The target is the bacterial MafB alternative C terminus: MCEFKDIIRNVPYFEGYDENSFIGKWYDDGVWDDEEYWKLENDLIEVRKKYPYPMDIPRYVVIGIGTIIDFLMVPNWKLFEIKASPWLPDSVGIHERYERFTTMLRYIFTEKDIVNVRFDYYNKK

The starting minibinder is: MSYFSEEEENERLKKDAELIFDIFMKYGEKKDAIEFFESLAKKYSDNEEIKEFLEAMLQKIKS

Folding the sequences together gives this model.
């Protein structure tokens, strides 16, 4: 349980949980932090690259992903703020950002036979 | 601006639960999935529509 640090950092009951992670800022501060979100998304992509279909993925990754979704399953996003990346303005709301997240998870983990999912999104560097 | 009616919010919550379900069914262990969905159903005990949806998923996991 040491390889996907930006997943581990986002799971509150894991030893490696970081209150400054994406989930930490979401849950404790009410902020969608783009920079921390991209770190999480990059590790999710790395999981699929390291464990290509039909390989199993580590149990802690499965539990971690479910837990992250659960923490985002809250009833009222109007009370949340966005700490936007320079290239993605906060006029693109939390709903659009969340839709990206869940779409990416479906491509990475639940799409039928897609192993080489291409990600066309903004360059962060 | 009113982003979501109650119906629209419940639709989102169902989609979120389906995503978790699909990931656990493909990659998870049965015991973990049961524990996870029992916890979710408890979390949404005050939302009868979502609770019933989650309990139906839990029954599929147990079968």
């Amino acid at each position: 349980m040491c390889e996907f640090k930006d997943i581990i950092r986002n799971v509150p009951y894991f030893e490696g949980y970081d209150e400054n992670s994406f989930i930490g800022k979401w849950y404790d501060d009410g902020v969608w932090d783009d920079e921390e979100y991209w770190k999480l998304e990059n590790d999710l992509i790395e999981v699929r690259k390291k464990y290509p279909y039909p390989m199993d993925i580590p149990r802690y990754v499965v539990i971690g992903i479910g837990t992250i979704i659960d923490f985002l399953m809250v009833p009222n996003w109007k009370l949340f703020e966005i700490k936007a990346s320079p290239w993605l303005p906060d006029s693109v709301g939390i709903h659009e950002r969340y839709e990206r997240f869940t779409t990416m998870l479906r491509y990475i983990f639940t799409e039928k036979d897609i192993v080489n999912v291409r990600f066309d999104y903004y360059n962060k560097k | 601006m009113s982003y979501f009616s109650e119906e629209e919010e419940n639709e989102r919550l169902k989609k979120d639960a389906e995503l978790i379900f699909d990931i656990f069914m493909k990659y998870g262990e049965k015991k973990d999935a049961i524990e996870f969905f029992e916890s979710l159903a408890k979390k949404y005990s005050d939302n009868e529509e979502i609770k019933e949806f989650l309990e139906a998923m839990l029954q599929k996991i147990k079968s």

All structures and binding changes described here are computational predictions, not measurements.

What do the binder mutations S2V and A17S do, given that loop residue S2 only grazes target K78, and A17 in helix 1 grazes target M73?

Result: Predicted affinity is about unchanged, and the starting design remains the current lead. V2 has no lasting contact and S17 still grazes target M73, so both original side chains probably contribute little.

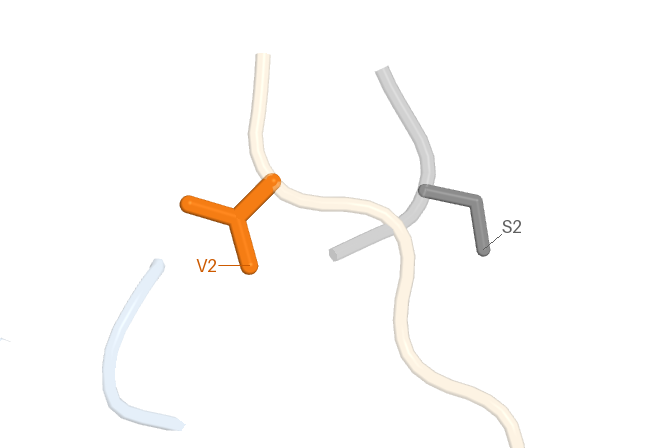
S2V, with no target residue near enough to draw; close-ups show old side chains in gray, new ones in orange and target residues in blue. Each close-up shows one of several predicted models, with close polar atoms joined by dashes; the discussion ignores those that don't recur across predictions.

K15 in helix 1 brushes target R106, while in helix 2, L40 rests on target D70 and Y44 packs and hydrogen-bonds with target M73. How does K15Y/L40Q/Y44L fare?

Result: Predicted affinity falls sharply. Y15 and Q40 hydrogen-bond to target R106 and D70 respectively, but L44 hardly reaches target M73. Losing the aromatic ring, along with packing elsewhere on target G66, T67 and I69, may outweigh the new bonds.

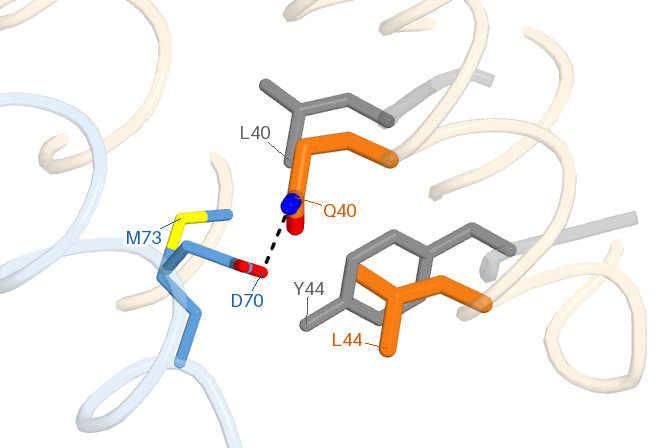
L40Q and Y44L beside target D70 and M73.

In helix 1, L19 nestles among target I69, T102, L105 and R106, I23 makes only glancing contacts, and Y27 lies on target I57 and F109, hydrogen-bonding to the latter's backbone. What follows from L19R/I23V/Y27R?

Result: The variant ranks far worse. It cannot be placed reliably on the target, so its contacts are unknown. Putting a charge into L19's largely hydrophobic site, beside target R106, is a plausible cause.

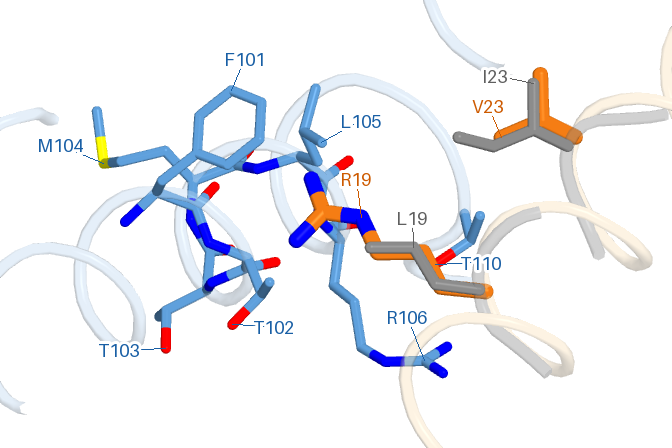
L19R and I23V overlaid on the earlier pose, near target T102, L105, R106 and T110.

Loop residue Y3 skims target K78, and D16 in helix 1 contacts target M73 and Y98, hydrogen-bonding to the tyrosine. How does Y3D/D16S compare?

Result: Predicted affinity increases, and this variant becomes the current lead. D3 remains peripheral, while S16 keeps the packing on target M73 and the bond to target Y98. Serine may be cheaper to bury than charged aspartate, though neither mutation is tested alone.

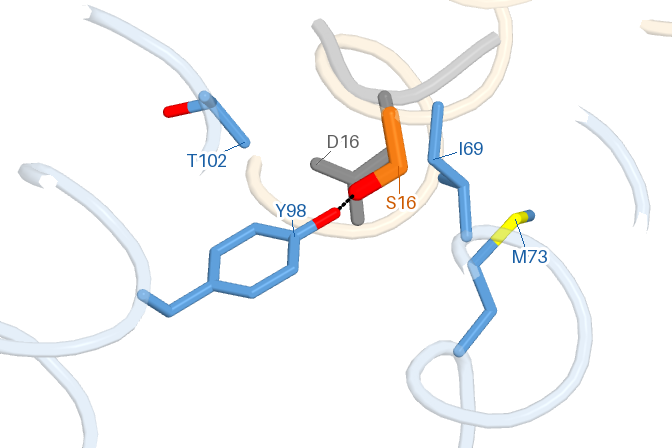
D16S among target I69, M73, Y98 and T102.

E9 in helix 1 meets target P75 and the backbone of N76; D32 in helix 2 salt-bridges target R59 and touches I63. What does E9N/D32L do?

Result: Predicted affinity decreases. N9 hydrogen-bonds to the target's P75 backbone instead, and L32 keeps only the contact with target I63. The missing salt bridge is a likely contributor.

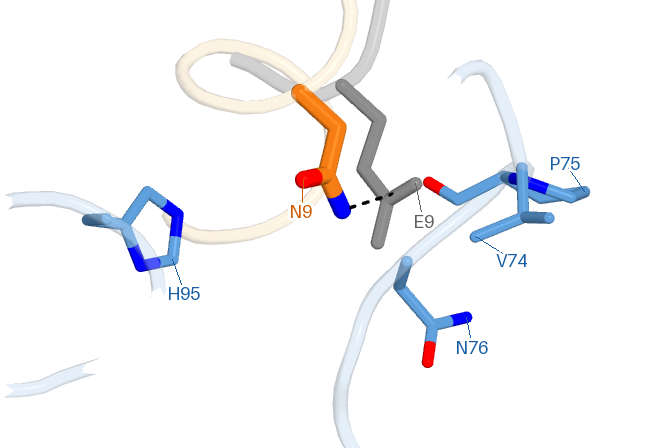
E9N near target V74, P75, N76 and H95.

Loop residues S2 and G28 lightly touch target K78 and V62, respectively. Where does S2Y/G28V rank?

Result: It ranks about level with the current lead and is not kept. Y2 stays marginal and V28 packs against target V62 and I63, but binder E29 loses its salt bridge to target R59. The gain and loss may cancel.

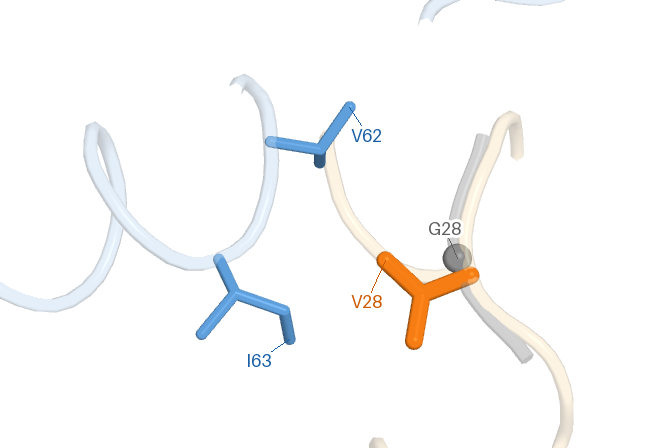
G28V beside target V62 and I63.

What happens with S2W/Y27A/D32Q, where S2 skims target K78, Y27 covers target I57 and F109, and D32 pairs with target R59?

Result: The variant scores far below the current lead, and the binder shifts position. W2 finds no stable partner, A27 reaches only target V62, and Q32 lacks the salt bridge. Removing both a long side chain and a charge pair probably unseats this end of the binder.

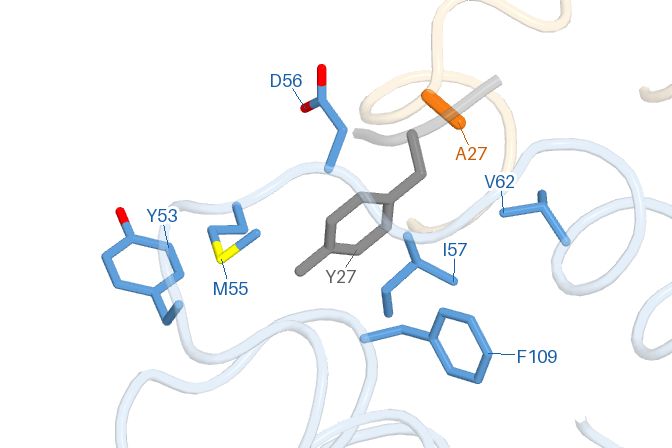
Y27A near target M55, I57, V62 and F109.

Loop residue F4 leans on target H95. In helix 1, R12 bonds to the target's V74 backbone and lies against W77, while F24 meets target V62. How does F4Y/R12I/F24I fare?

Result: Predicted affinity falls steeply. Y4 hydrogen-bonds to target H95 and E96, I12 contacts target W77, H95 and Y98, and I24 retains target V62. Isoleucine cannot supply arginine's hydrogen bond, which may matter alongside lost packing by binder E9, S16 and L19.

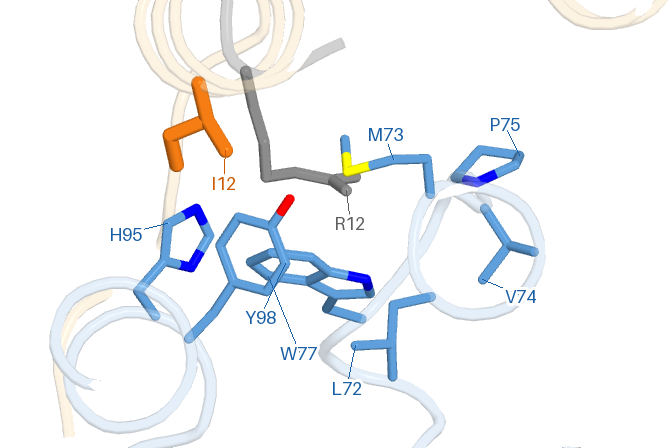
R12I among target V74, W77, H95 and Y98.

K26, late in helix 1, rests on target Y53, and D32 pairs with target R59. What is the effect of K26H/D32W?

Result: These mutations are expected to reduce affinity greatly. H26 adds a bond to the target's F109 backbone, and W32 lies on target R59 and I63. Bulk seems a poor substitute for the salt bridge, and binder R12 also loses its hydrogen bond.

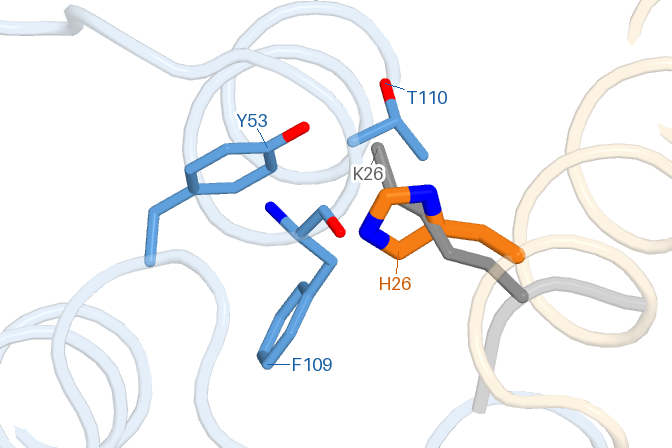
K26H beside target Y53, F109 and T110.

D22 in helix 1 and E29 in the connecting loop form salt bridges with target R106 and R59, respectively, while F24 touches target V62. How does D22P/F24L/E29A compare?

Result: It ranks much worse. Both salt bridges vanish, and L24 scarcely reaches target V62. Proline may also distort helix 1, since it cannot donate a backbone hydrogen bond.

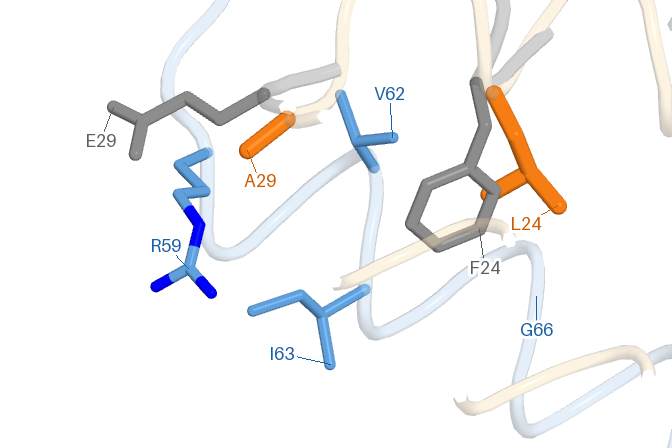
F24L and E29A near target R59, V62, I63 and G66.

In helix 2, L40 packs against target D70, and K43 engages that aspartate's charge and backbone. What does L40T/K43D do?

Result: Predicted affinity decreases markedly. T40 only brushes target D70, and D43 places a negative charge beside it. Turning attraction into repulsion is the likeliest explanation.

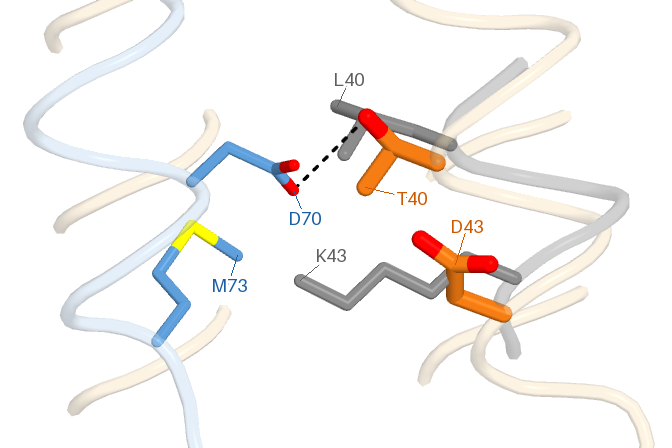
K43D and L40T beside target D70 and M73.

Along helix 1, A17 grazes target M73, L19 sits among target I69, T102, L105 and R106, and D22 pairs with that arginine. Where does A17L/L19M/D22H rank?

Result: It scores about the same as the current lead, which stays. L17 now packs against target M73, M19 retains target L105 and R106, and H22 disengages. The added hydrophobic contact may offset the losses.

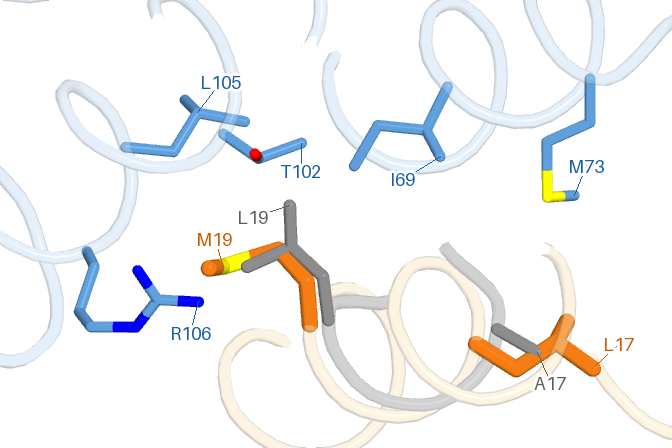
L19M and A17L among target I69, M73, T102, L105 and R106.

F4 leans on target H95, while K31 in helix 2 has no regular target partner. What follows from F4L/K31E?

Result: Predicted affinity holds roughly steady, and the variant is set aside. Neither new side chain engages the target, suggesting that F4's contact is dispensable.

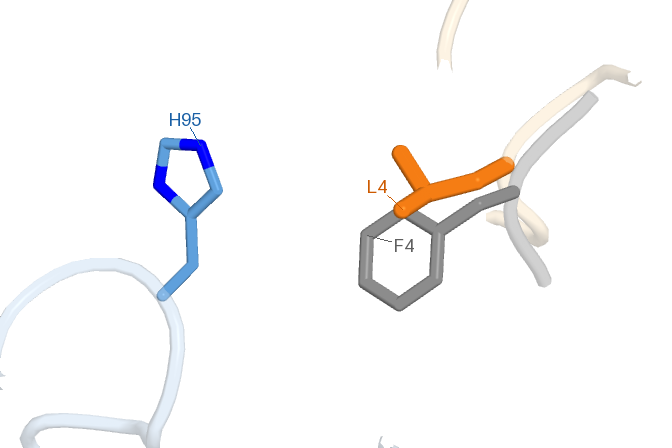
F4L beside target H95.

E9 meets target P75 and N76, I23 skims target V62, I65 and I69, and F24 rests on target V62. How does E9Y/I23M/F24I fare?

Result: The variant scores far below the current lead. Y9 bonds to the target's M73 backbone, M23 packs against target V62, I65 and F109, and I24 keeps target V62. However, binder R12 and K43 lose hydrogen bonds and D22 its salt bridge, perhaps because the reshaped helix sits differently.

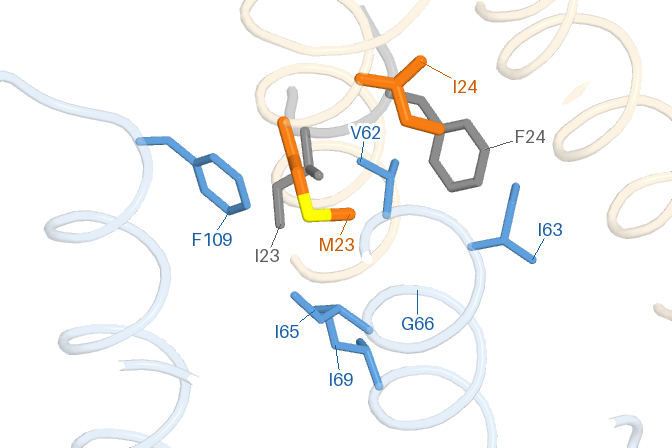
I23M and F24I near target V62, I65, I69 and F109.

R12 holds target V74 and W77, F24 touches target V62, and F36 in helix 2 covers target G66 and T67. What is the effect of R12I/F24M/F36V?

Result: Predicted affinity falls. I12 moves to target Y98 and E99, M24 spans target V62 and G66, and V36 keeps only target G66. The lost arginine hydrogen bond and the smaller side chain at 36 may both contribute.

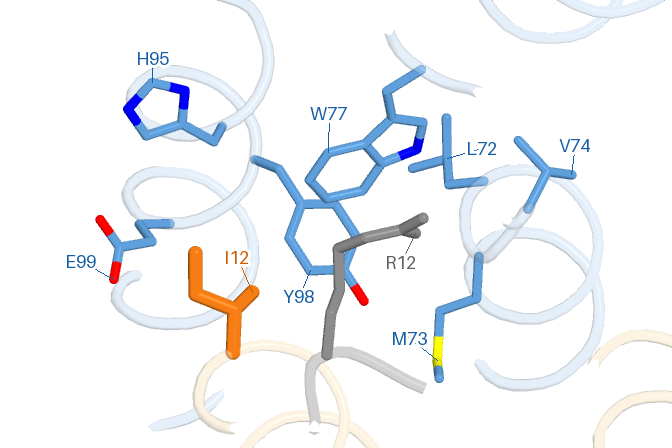
R12I near target V74, W77, Y98 and E99.

Y27 engages target I57 and F109, E29 pairs with target R59, and Y44 packs and hydrogen-bonds with target M73. How does Y27R/E29L/Y44W compare?

Result: Predicted affinity rises, making this variant the current lead. Despite nearby positive target R48, R27 bonds to the target's M55 and F109 backbones and lies along its I57, V62 and F109. L29 contacts target R59 and V62, and W44 spreads over target M73, V74 and P75. Broader packing and the added backbone bond plausibly outweigh the polar contacts given up, though no mutation can be credited alone. Y27R also appeared with L19R/I23V, so that earlier fall probably owed more to its companions.

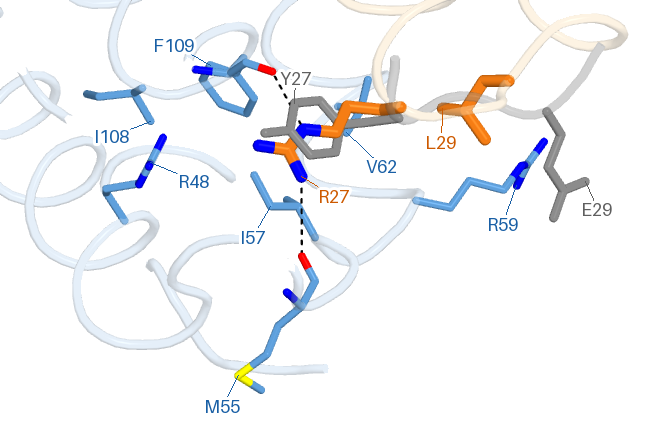
Y27R and E29L among target R48, M55, I57, R59, V62 and F109.

R27 bonds to the target's M55 and F109 backbones near its R48, and F36 covers target G66, T67 and D70. What does R27W/F36N do?

Result: The variant ranks worse. W27 packs against target R48, D56, I57 and V62 and keeps the bond to target F109, but not to M55. N36 only skims target G66 and D70. Losing the phenyl ring and a backbone bond probably accounts for the decline.

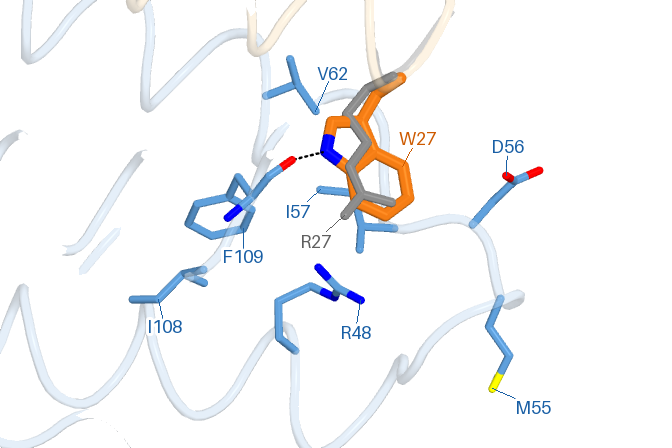
R27W among target R48, M55, D56, I57, V62 and F109.

The best design overall carries Y3D, D16S, Y27R, E29L and Y44W, ranks far better than the start, and has a confidently predicted interface: MSDFSEEEENERLKKSAELIFDIFMKRGLKKDAIEFFESLAKKWSDNEEIKEFLEAMLQKIKS

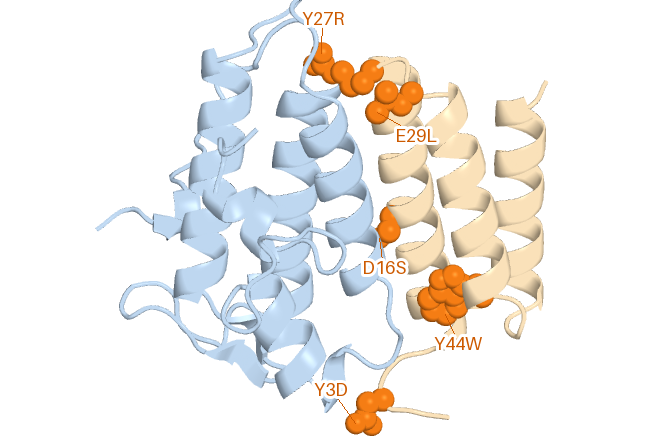
The final complex, with the target in pale blue, the binder in pale orange and mutated side chains as orange spheres.

The predictions favor a binder that covers the target's hydrophobic surface and secures it with polar contacts. In helix 1, that means nonpolar L19, I20 and F24 over target L105, I69 and V62. In helix 2, it means aromatics: F36 over target G66 and T67, and a large ring at 44 against target M73 to P75. Leucine suits loop position 29, beside target V62.

The favored polar groups are R12 at the target's V74 backbone, a small neutral hydrogen-bonding residue at 16 facing target Y98, and a long side chain at 27 that both packs and bonds to target backbone. An acid at 32 complements target R59, as a base at 43 does target D70. Binder positions 2, 4, 17 and 31 appear tolerant.

Because the mutations come in groups, these preferences are inferences. With that caution, the predictions argue against charge at binder position 19, proline within helix 1, an acid at 43, replacing R12 or D32, and shrinking the side chains at 27, 36 or 44.